# Reading a nanobody's interface with a cupin barrel protein

Target, a bacterial Cupin 2 conserved barrel domain protein: MNISSASLFADIPRQLPEELCQTLFENPTVRIERILSKGHYSAENTWYDQEQTEWVILLQGQARLSFMDGDPVELNPGDYLLLPAHCKHRVDWTSADQVSIWLAIHIRD

Starting binder, a 115-residue nanobody: QLQLVESGGGLVQAGGSMRLSCAASRNIDRYVVGWHRQAPGKQRELVAKIQYGRTLYADSVKGRFTISRDNTKNTVYLQMNSLKVEDTAVYYCAARDVLTNEEYWGQGTQVTVSS

Predicted complex (target, then binder):
Amino acid sequence: MNISSASLFADIPRQLPEELCQTLFENPTVRIERILSKGHYSAENTWYDQEQTEWVILLQGQARLSFMDGDPVELNPGDYLLLPAHCKHRVDWTSADQVSIWLAIHIRD
Amino acid sequence: QLQLVESGGGLVQAGGSMRLSCAASRNIDRYVVGWHRQAPGKQRELVAKIQYGRTLYADSVKGRFTISRDNTKNTVYLQMNSLKVEDTAVYYCAARDVLTNEEYWGQGTQVTVSS
């Protein structure tokens, strides 16, 4: 068995026309992904509504999320959220002057 | 060039269900794929979009519509439940390459909800 390392901070595209989600690992119970954003935000009157519980951490950059049933949250590096399944949320903004790097873990029942 | 073909539209009574399909000519892993609709005399609006397992919905369809995809068939689905007359529109599948920002559209499929 060969163990190798990788970095969430490596291989950042020079251009990000849209938010980029890249699966890093997946099995029947969990999916781990890197999310890259730079100034991206949710379109007016739209909401994320996902089937799985999501644990997400911001590792670089800055962002603000709004929730249908709660107060908005601003995130700095090191901040994380547990988003239950069907927790309706949207991205209000992400830093425009640097790439925001997120790690998200989706948990399947 | 990415080709998108919608199917599954037609006539349905209010309160009914319908499933739209968007078949892509190749792998769509790198794309954000979405459904848009345009009712007569209105602007085209986003209904739902999916990138991997991340799904986003317009407020107007919350709880009634579900977007999903089957990567083995390069197909994205829109399950529409509890249909209302105001859901009547031409539904378009669109895909956007997240790295190049190129956008591809299908020809559209008519959904008509009768009372």

The site spans strands and loops of the target. The binder's CDR2 pairs backbone to backbone with target Trp47 and Asp49 and sets its Arg54 against target Glu33 and Glu54, while CDR3 lies over target Pro17, Glu18 and Leu20. Numbering runs sequentially along each chain, not by an antibody scheme.

None of these binders has been made or assayed, so every structure and outcome is a computed prediction. Each mutant is compared with the working design, the best one up to that point.

## G53E

Q: Would G53E hurt the binder's grip on the target?

A: No, it is predicted to improve it greatly. Binder Gly53 only grazes target Arg31 and Gln50. Glutamate rests against target Arg31, Gln52 and His106 and forms salt bridges with Arg31 and Arg108. Pairing with these positive charges probably explains the gain, though neighbouring contacts also shift. The change is kept.

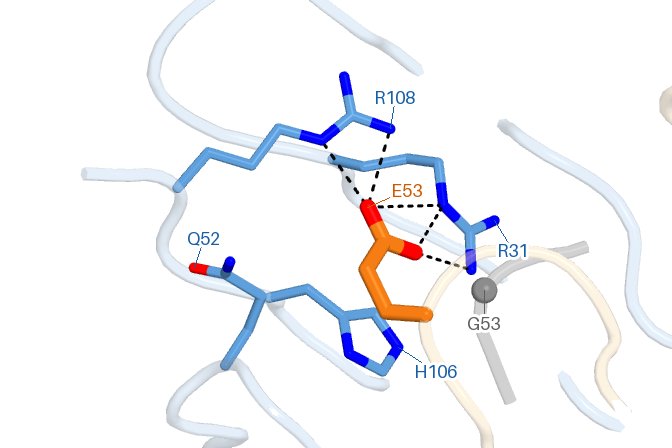
G53E, with the old residue in gray, the new side chain in orange and target Arg31, Gln52, His106 and Arg108 in blue. Here and below, any dashes link polar atoms that lie close in one sampled model; the text goes by what most predictions agree on, which may be fewer bonds.

## Y52L

Q: Is Y52L likely to be harmful to binding?

A: No, it is predicted to be beneficial. Binder Tyr52 touches target Arg31, whereas leucine touches both Arg31 and Cys21. Binder Gln51 also gains hydrogen bonds to the backbone of target Glu19 and Cys21, suggesting that the smaller side chain lets the loop settle better, even though binder Glu53 leaves target His106 and nears the like-charged Glu26. Leucine joins the working design.

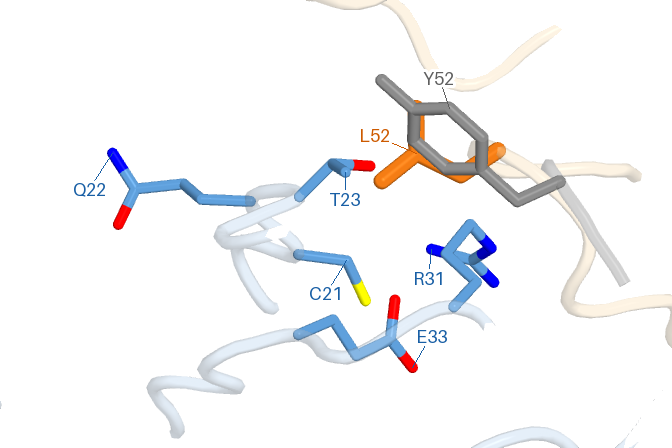
Y52L beside target Cys21, Gln22, Thr23, Arg31 and Glu33.

## N101D

Q: Does N101D reduce how well the binder holds on?

A: No, the modelled hold is about the same. Both side chains lie against target Pro17. Aspartate brings a negative charge near target Glu18, apparently at little cost. The working design keeps Asn101.

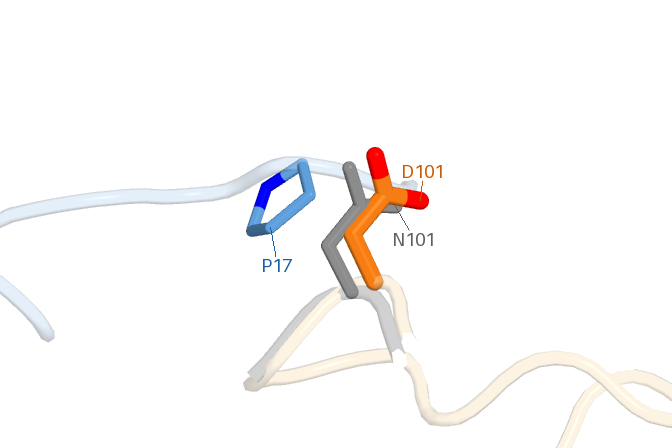
N101D beside target Pro17.

## Q51M/R54Y

Q: Is this binder improved by Q51M/R54Y?

A: It appears not; predicted binding worsens greatly. Binder Gln51 hydrogen-bonds to the target backbone, and binder Arg54 forms salt bridges with target Glu33 and Glu54. Methionine lacks the amide and tyrosine the charge for these roles. The mutant cannot be placed reliably, and neither change can be blamed alone. Both are dropped.

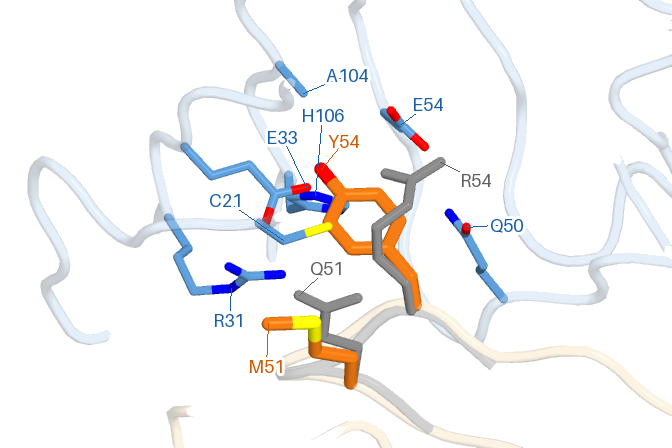
Q51M/R54Y laid onto the earlier design's pose, with target Cys21, Arg31, Glu33, Gln50, Glu54, Ala104 and His106.

## L99Y

Q: Assume L99Y is introduced. Is binding predicted to drop?

A: No, it is predicted to stay roughly level. Tyrosine preserves the leucine's contact with target Leu20 and adds a hydrogen bond to target Gln22, which may merely replace one with water. The binder retains Leu99.

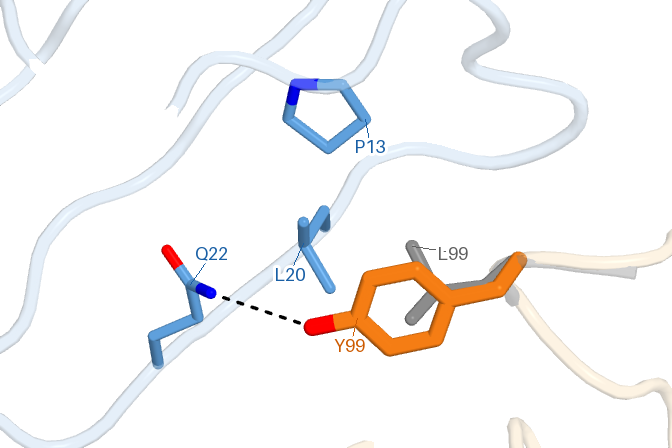
L99Y beside target Pro13, Leu20 and Gln22.

## L56F

Q: Does L56F favour or disfavour binding?

A: It strongly disfavours predicted binding. Binder Leu56 nestles against target Thr46 and Tyr48, between two binder residues that pair with the target backbone. With phenylalanine, no dependable arrangement emerges; the ring may be too bulky to allow that pairing. Leucine stays.

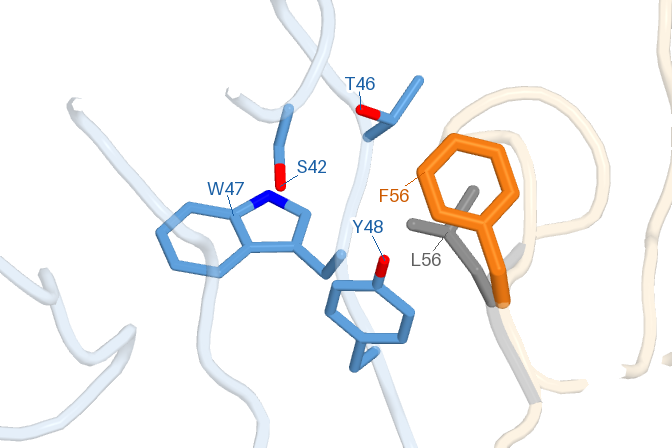
L56F beside target Ser42, Thr46, Trp47 and Tyr48.

## L56W

Q: Would L56W hurt the binder's grip?

A: Yes, it is expected to weaken it sharply. Tryptophan puts a still larger ring where leucine meets target Thr46 and Tyr48. The mutant's position is again uncertain, consistent with limited room here, and the change is set aside.

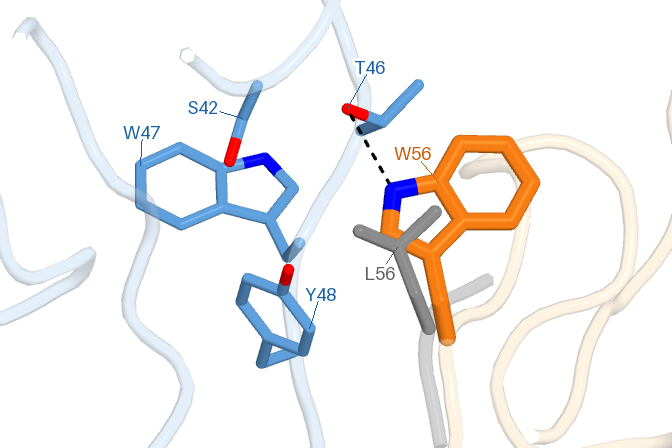
L56W beside target Ser42, Thr46, Trp47 and Tyr48.

## L52Y/E53D

Q: Is L52Y/E53D likely to be harmful to binding?

A: Yes, it is predicted to be very harmful. Restoring binder Tyr52 loses that position's contact with target Cys21, and binder Gln51 loses its hydrogen bond to the same residue. Binder Asp53 still forms salt bridges with target Arg31 and Arg108 but no longer lies snugly against Arg31. Undoing Y52L presumably costs something, and the shorter acid may add to it. Neither change is kept.

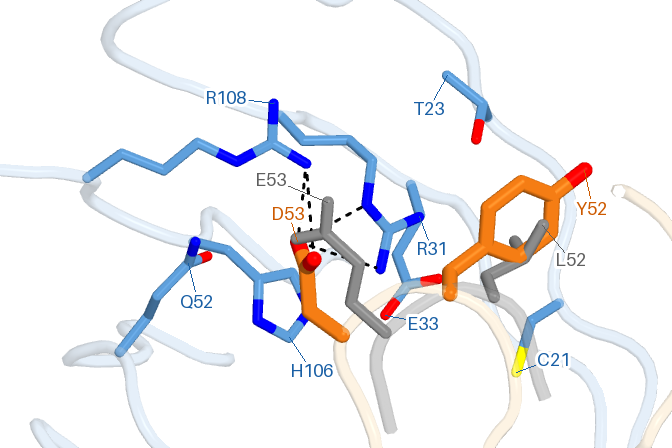
L52Y/E53D with target Cys21, Thr23, Arg31, Glu33, Gln52, His106 and Arg108.

## R96N

Q: Does R96N loosen the binder's hold?

A: No, the computed hold is essentially unaffected. Binder Arg96 forms a salt bridge with target Glu18, which asparagine hardly reaches. That bridge seems to contribute little, perhaps because water competes for both charges. The working design is unchanged.

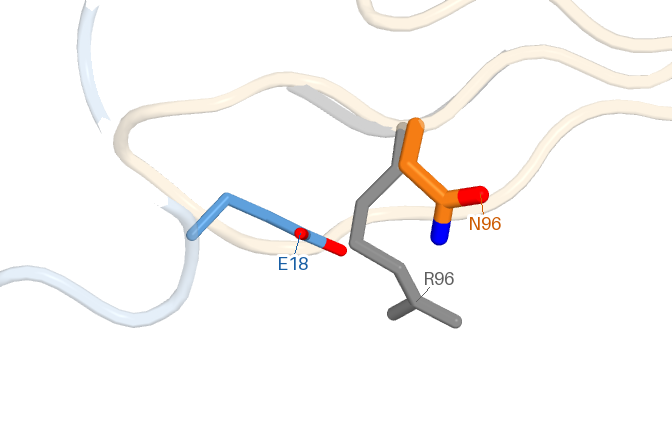
R96N beside target Glu18.

## V98R

Q: Is this binder improved by V98R?

A: It appears not; modelled binding is far worse. Binder Val98 sits against target Glu18 and Leu20, while the arginine mutant has no trustworthy placement. Despite the nearby glutamate, a long charged chain may fit poorly where a compact hydrophobic one sits. Valine remains.

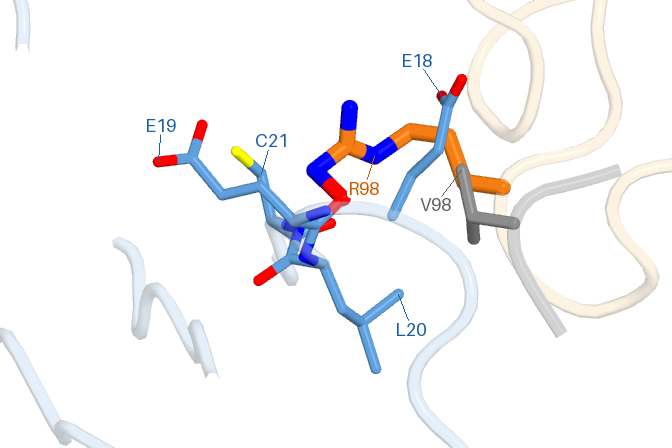
V98R beside target Glu18, Glu19, Leu20 and Cys21.

## N101I

Q: Suppose N101I is introduced. Is binding predicted to drop?

A: No, it is predicted to hold steady. Isoleucine touches target Pro17 as asparagine does. Binder Gln51 loses its hydrogen bond to target Cys21 and binder Val98 its contact with target Leu20, and the contacts do not explain why this costs so little. The change is not adopted.

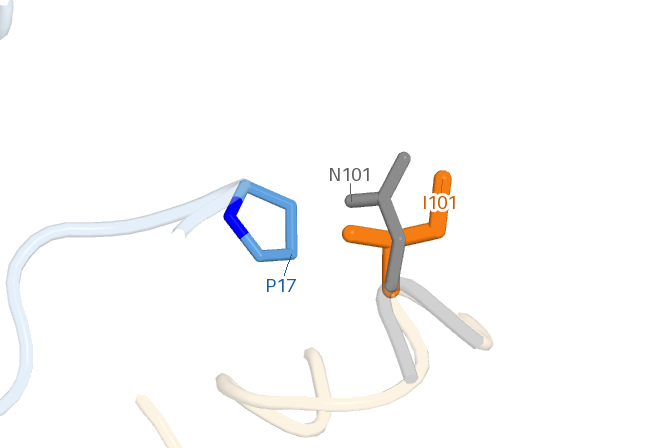
N101I beside target Pro17.

## R54G

Q: Does R54G favour or disfavour binding?

A: It heavily disfavours computed binding. Besides its salt bridges to target Glu33 and Glu54, binder Arg54 touches target Cys21 and Ile35 and hydrogen-bonds to target Gln50. Glycine has no side chain to do any of this, and the mutant finds no well-defined position. Arginine looks like an anchor, and it stays.

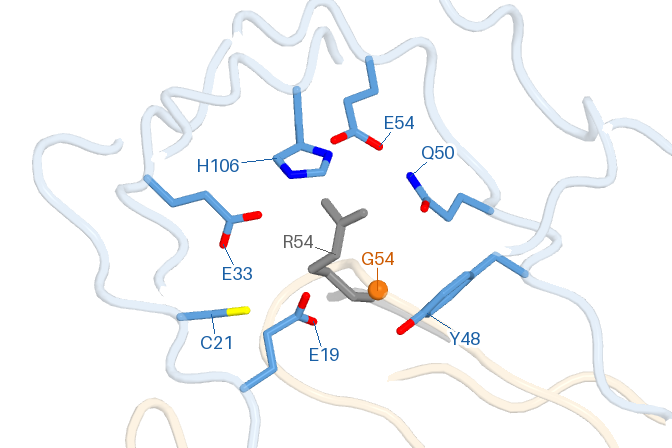
R54G with target Glu19, Cys21, Glu33, Tyr48, Gln50, Glu54 and His106.

## T55K/N101G

Q: Would T55K/N101G hurt the binder's grip?

A: No, it is predicted to improve it. Binder Lys55 keeps the backbone pairing with target Asp49, gives up threonine's additional hydrogen bond there, and reaches target Glu51 to form a salt bridge. Binder Gly101 only brushes target Pro17. The new bridge is a plausible cause, but this mutant does not separate the changes. Both enter the working design.

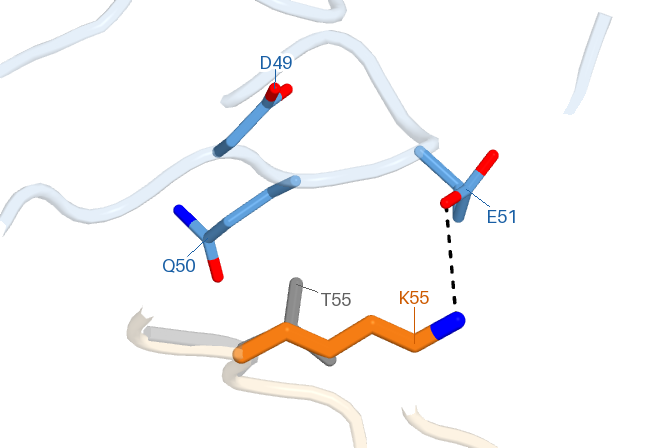
T55K beside target Asp49, Gln50 and Glu51.

## R54T/K55F

Q: Is R54T/K55F likely to be harmful to binding?

A: Yes, the predicted harm is large. Binder Thr54 touches target Tyr48 but lacks arginine's salt bridges. Binder Phe55 merely skims target Tyr48 and Asp49, losing both the backbone pairing and the bridge to target Glu51. Removing positive charges from this acidic patch probably matters, though each change's share is unknown. Both are discarded.

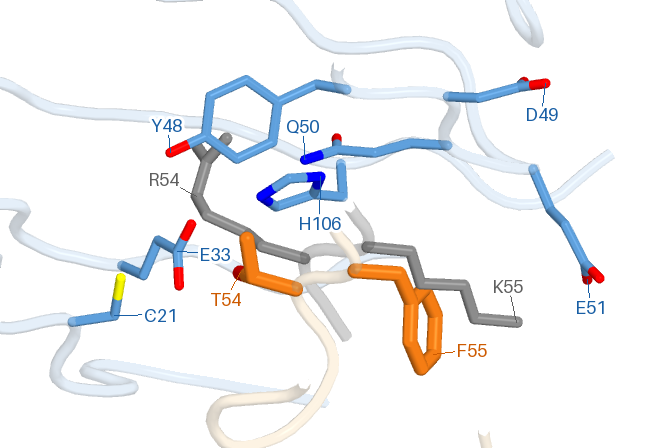
R54T/K55F with target Cys21, Glu33, Tyr48, Asp49, Gln50, Glu51 and His106.

## K55V

Q: Assume K55V is introduced. Is binding predicted to drop?

A: Yes, it is predicted to drop. Valine maintains the backbone pairing with target Asp49 and touches Gln50, but the bridge to target Glu51 disappears. Since binder Gly101 is present in both designs, this supports a contribution from lysine itself, which is retained.

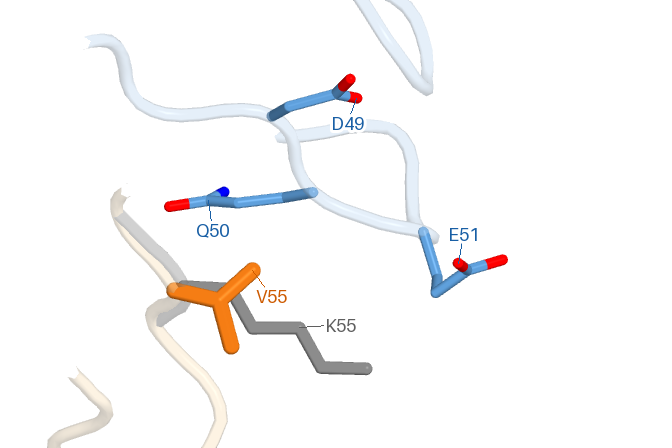
K55V beside target Asp49, Gln50 and Glu51.

## L56A

Q: Does L56A favour or disfavour binding?

A: It is predicted to do neither. Leucine touches target Thr46, Trp47 and Tyr48, while alanine reaches only Tyr48, and binder Lys55 sits less closely against target Glu51. Taken with the aromatic mutants, this suggests that avoiding bulk matters more here than filling space. The working design keeps Leu56.

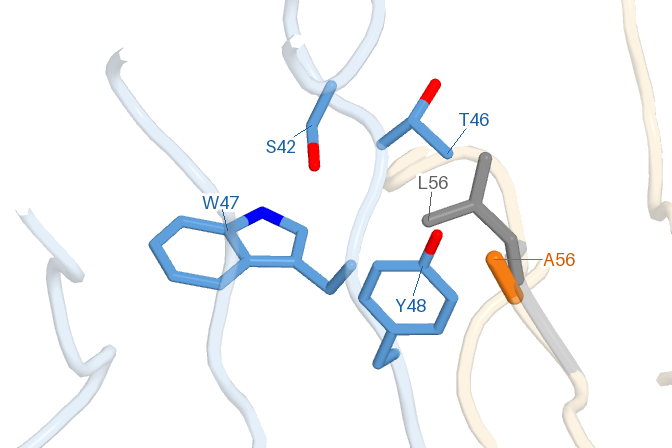
L56A beside target Ser42, Thr46, Trp47 and Tyr48.

## Y52L/G53E/T55K/N101G

The best design of the series carries these four changes and is predicted to bind far better than the start.

Its sequence: QLQLVESGGGLVQAGGSMRLSCAASRNIDRYVVGWHRQAPGKQRELVAKIQLERKLYADSVKGRFTISRDNTKNTVYLQMNSLKVEDTAVYYCAARDVLTGEEYWGQGTQVTVSS

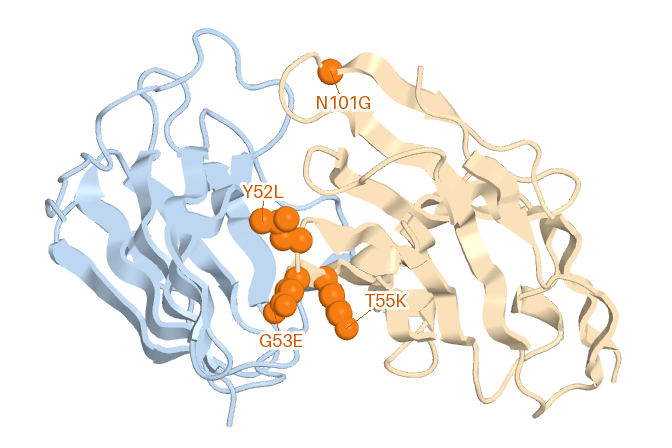
The final complex, with the target in pale blue, the binder in pale orange and the side chains that differ from the start as orange spheres.

## What this target wants from a binder

The predictions favour an interface carried by CDR2, with charges matched to the target: binder Glu53 facing target Arg31 and Arg108, binder Arg54 facing target Glu33 and Glu54, and binder Lys55 facing target Glu51. Binder Leu52 is preferred to tyrosine near target Cys21, where binder Gln51 supplies hydrogen bonds. Binder positions 55, 57 and 59 pair through their backbones with target Asp49, Trp47 and Asn45.

In the binder's CDR3, compact Val98 is favoured over arginine, whereas positions 96, 99 and 101 tolerate the single changes tried without a clear gain. Binder position 56 accepts leucine or alanine. The predictions argue against aromatic rings there, against combining Tyr52 with Asp53 in the binder, and against giving up its positive side chains at 54 and 55.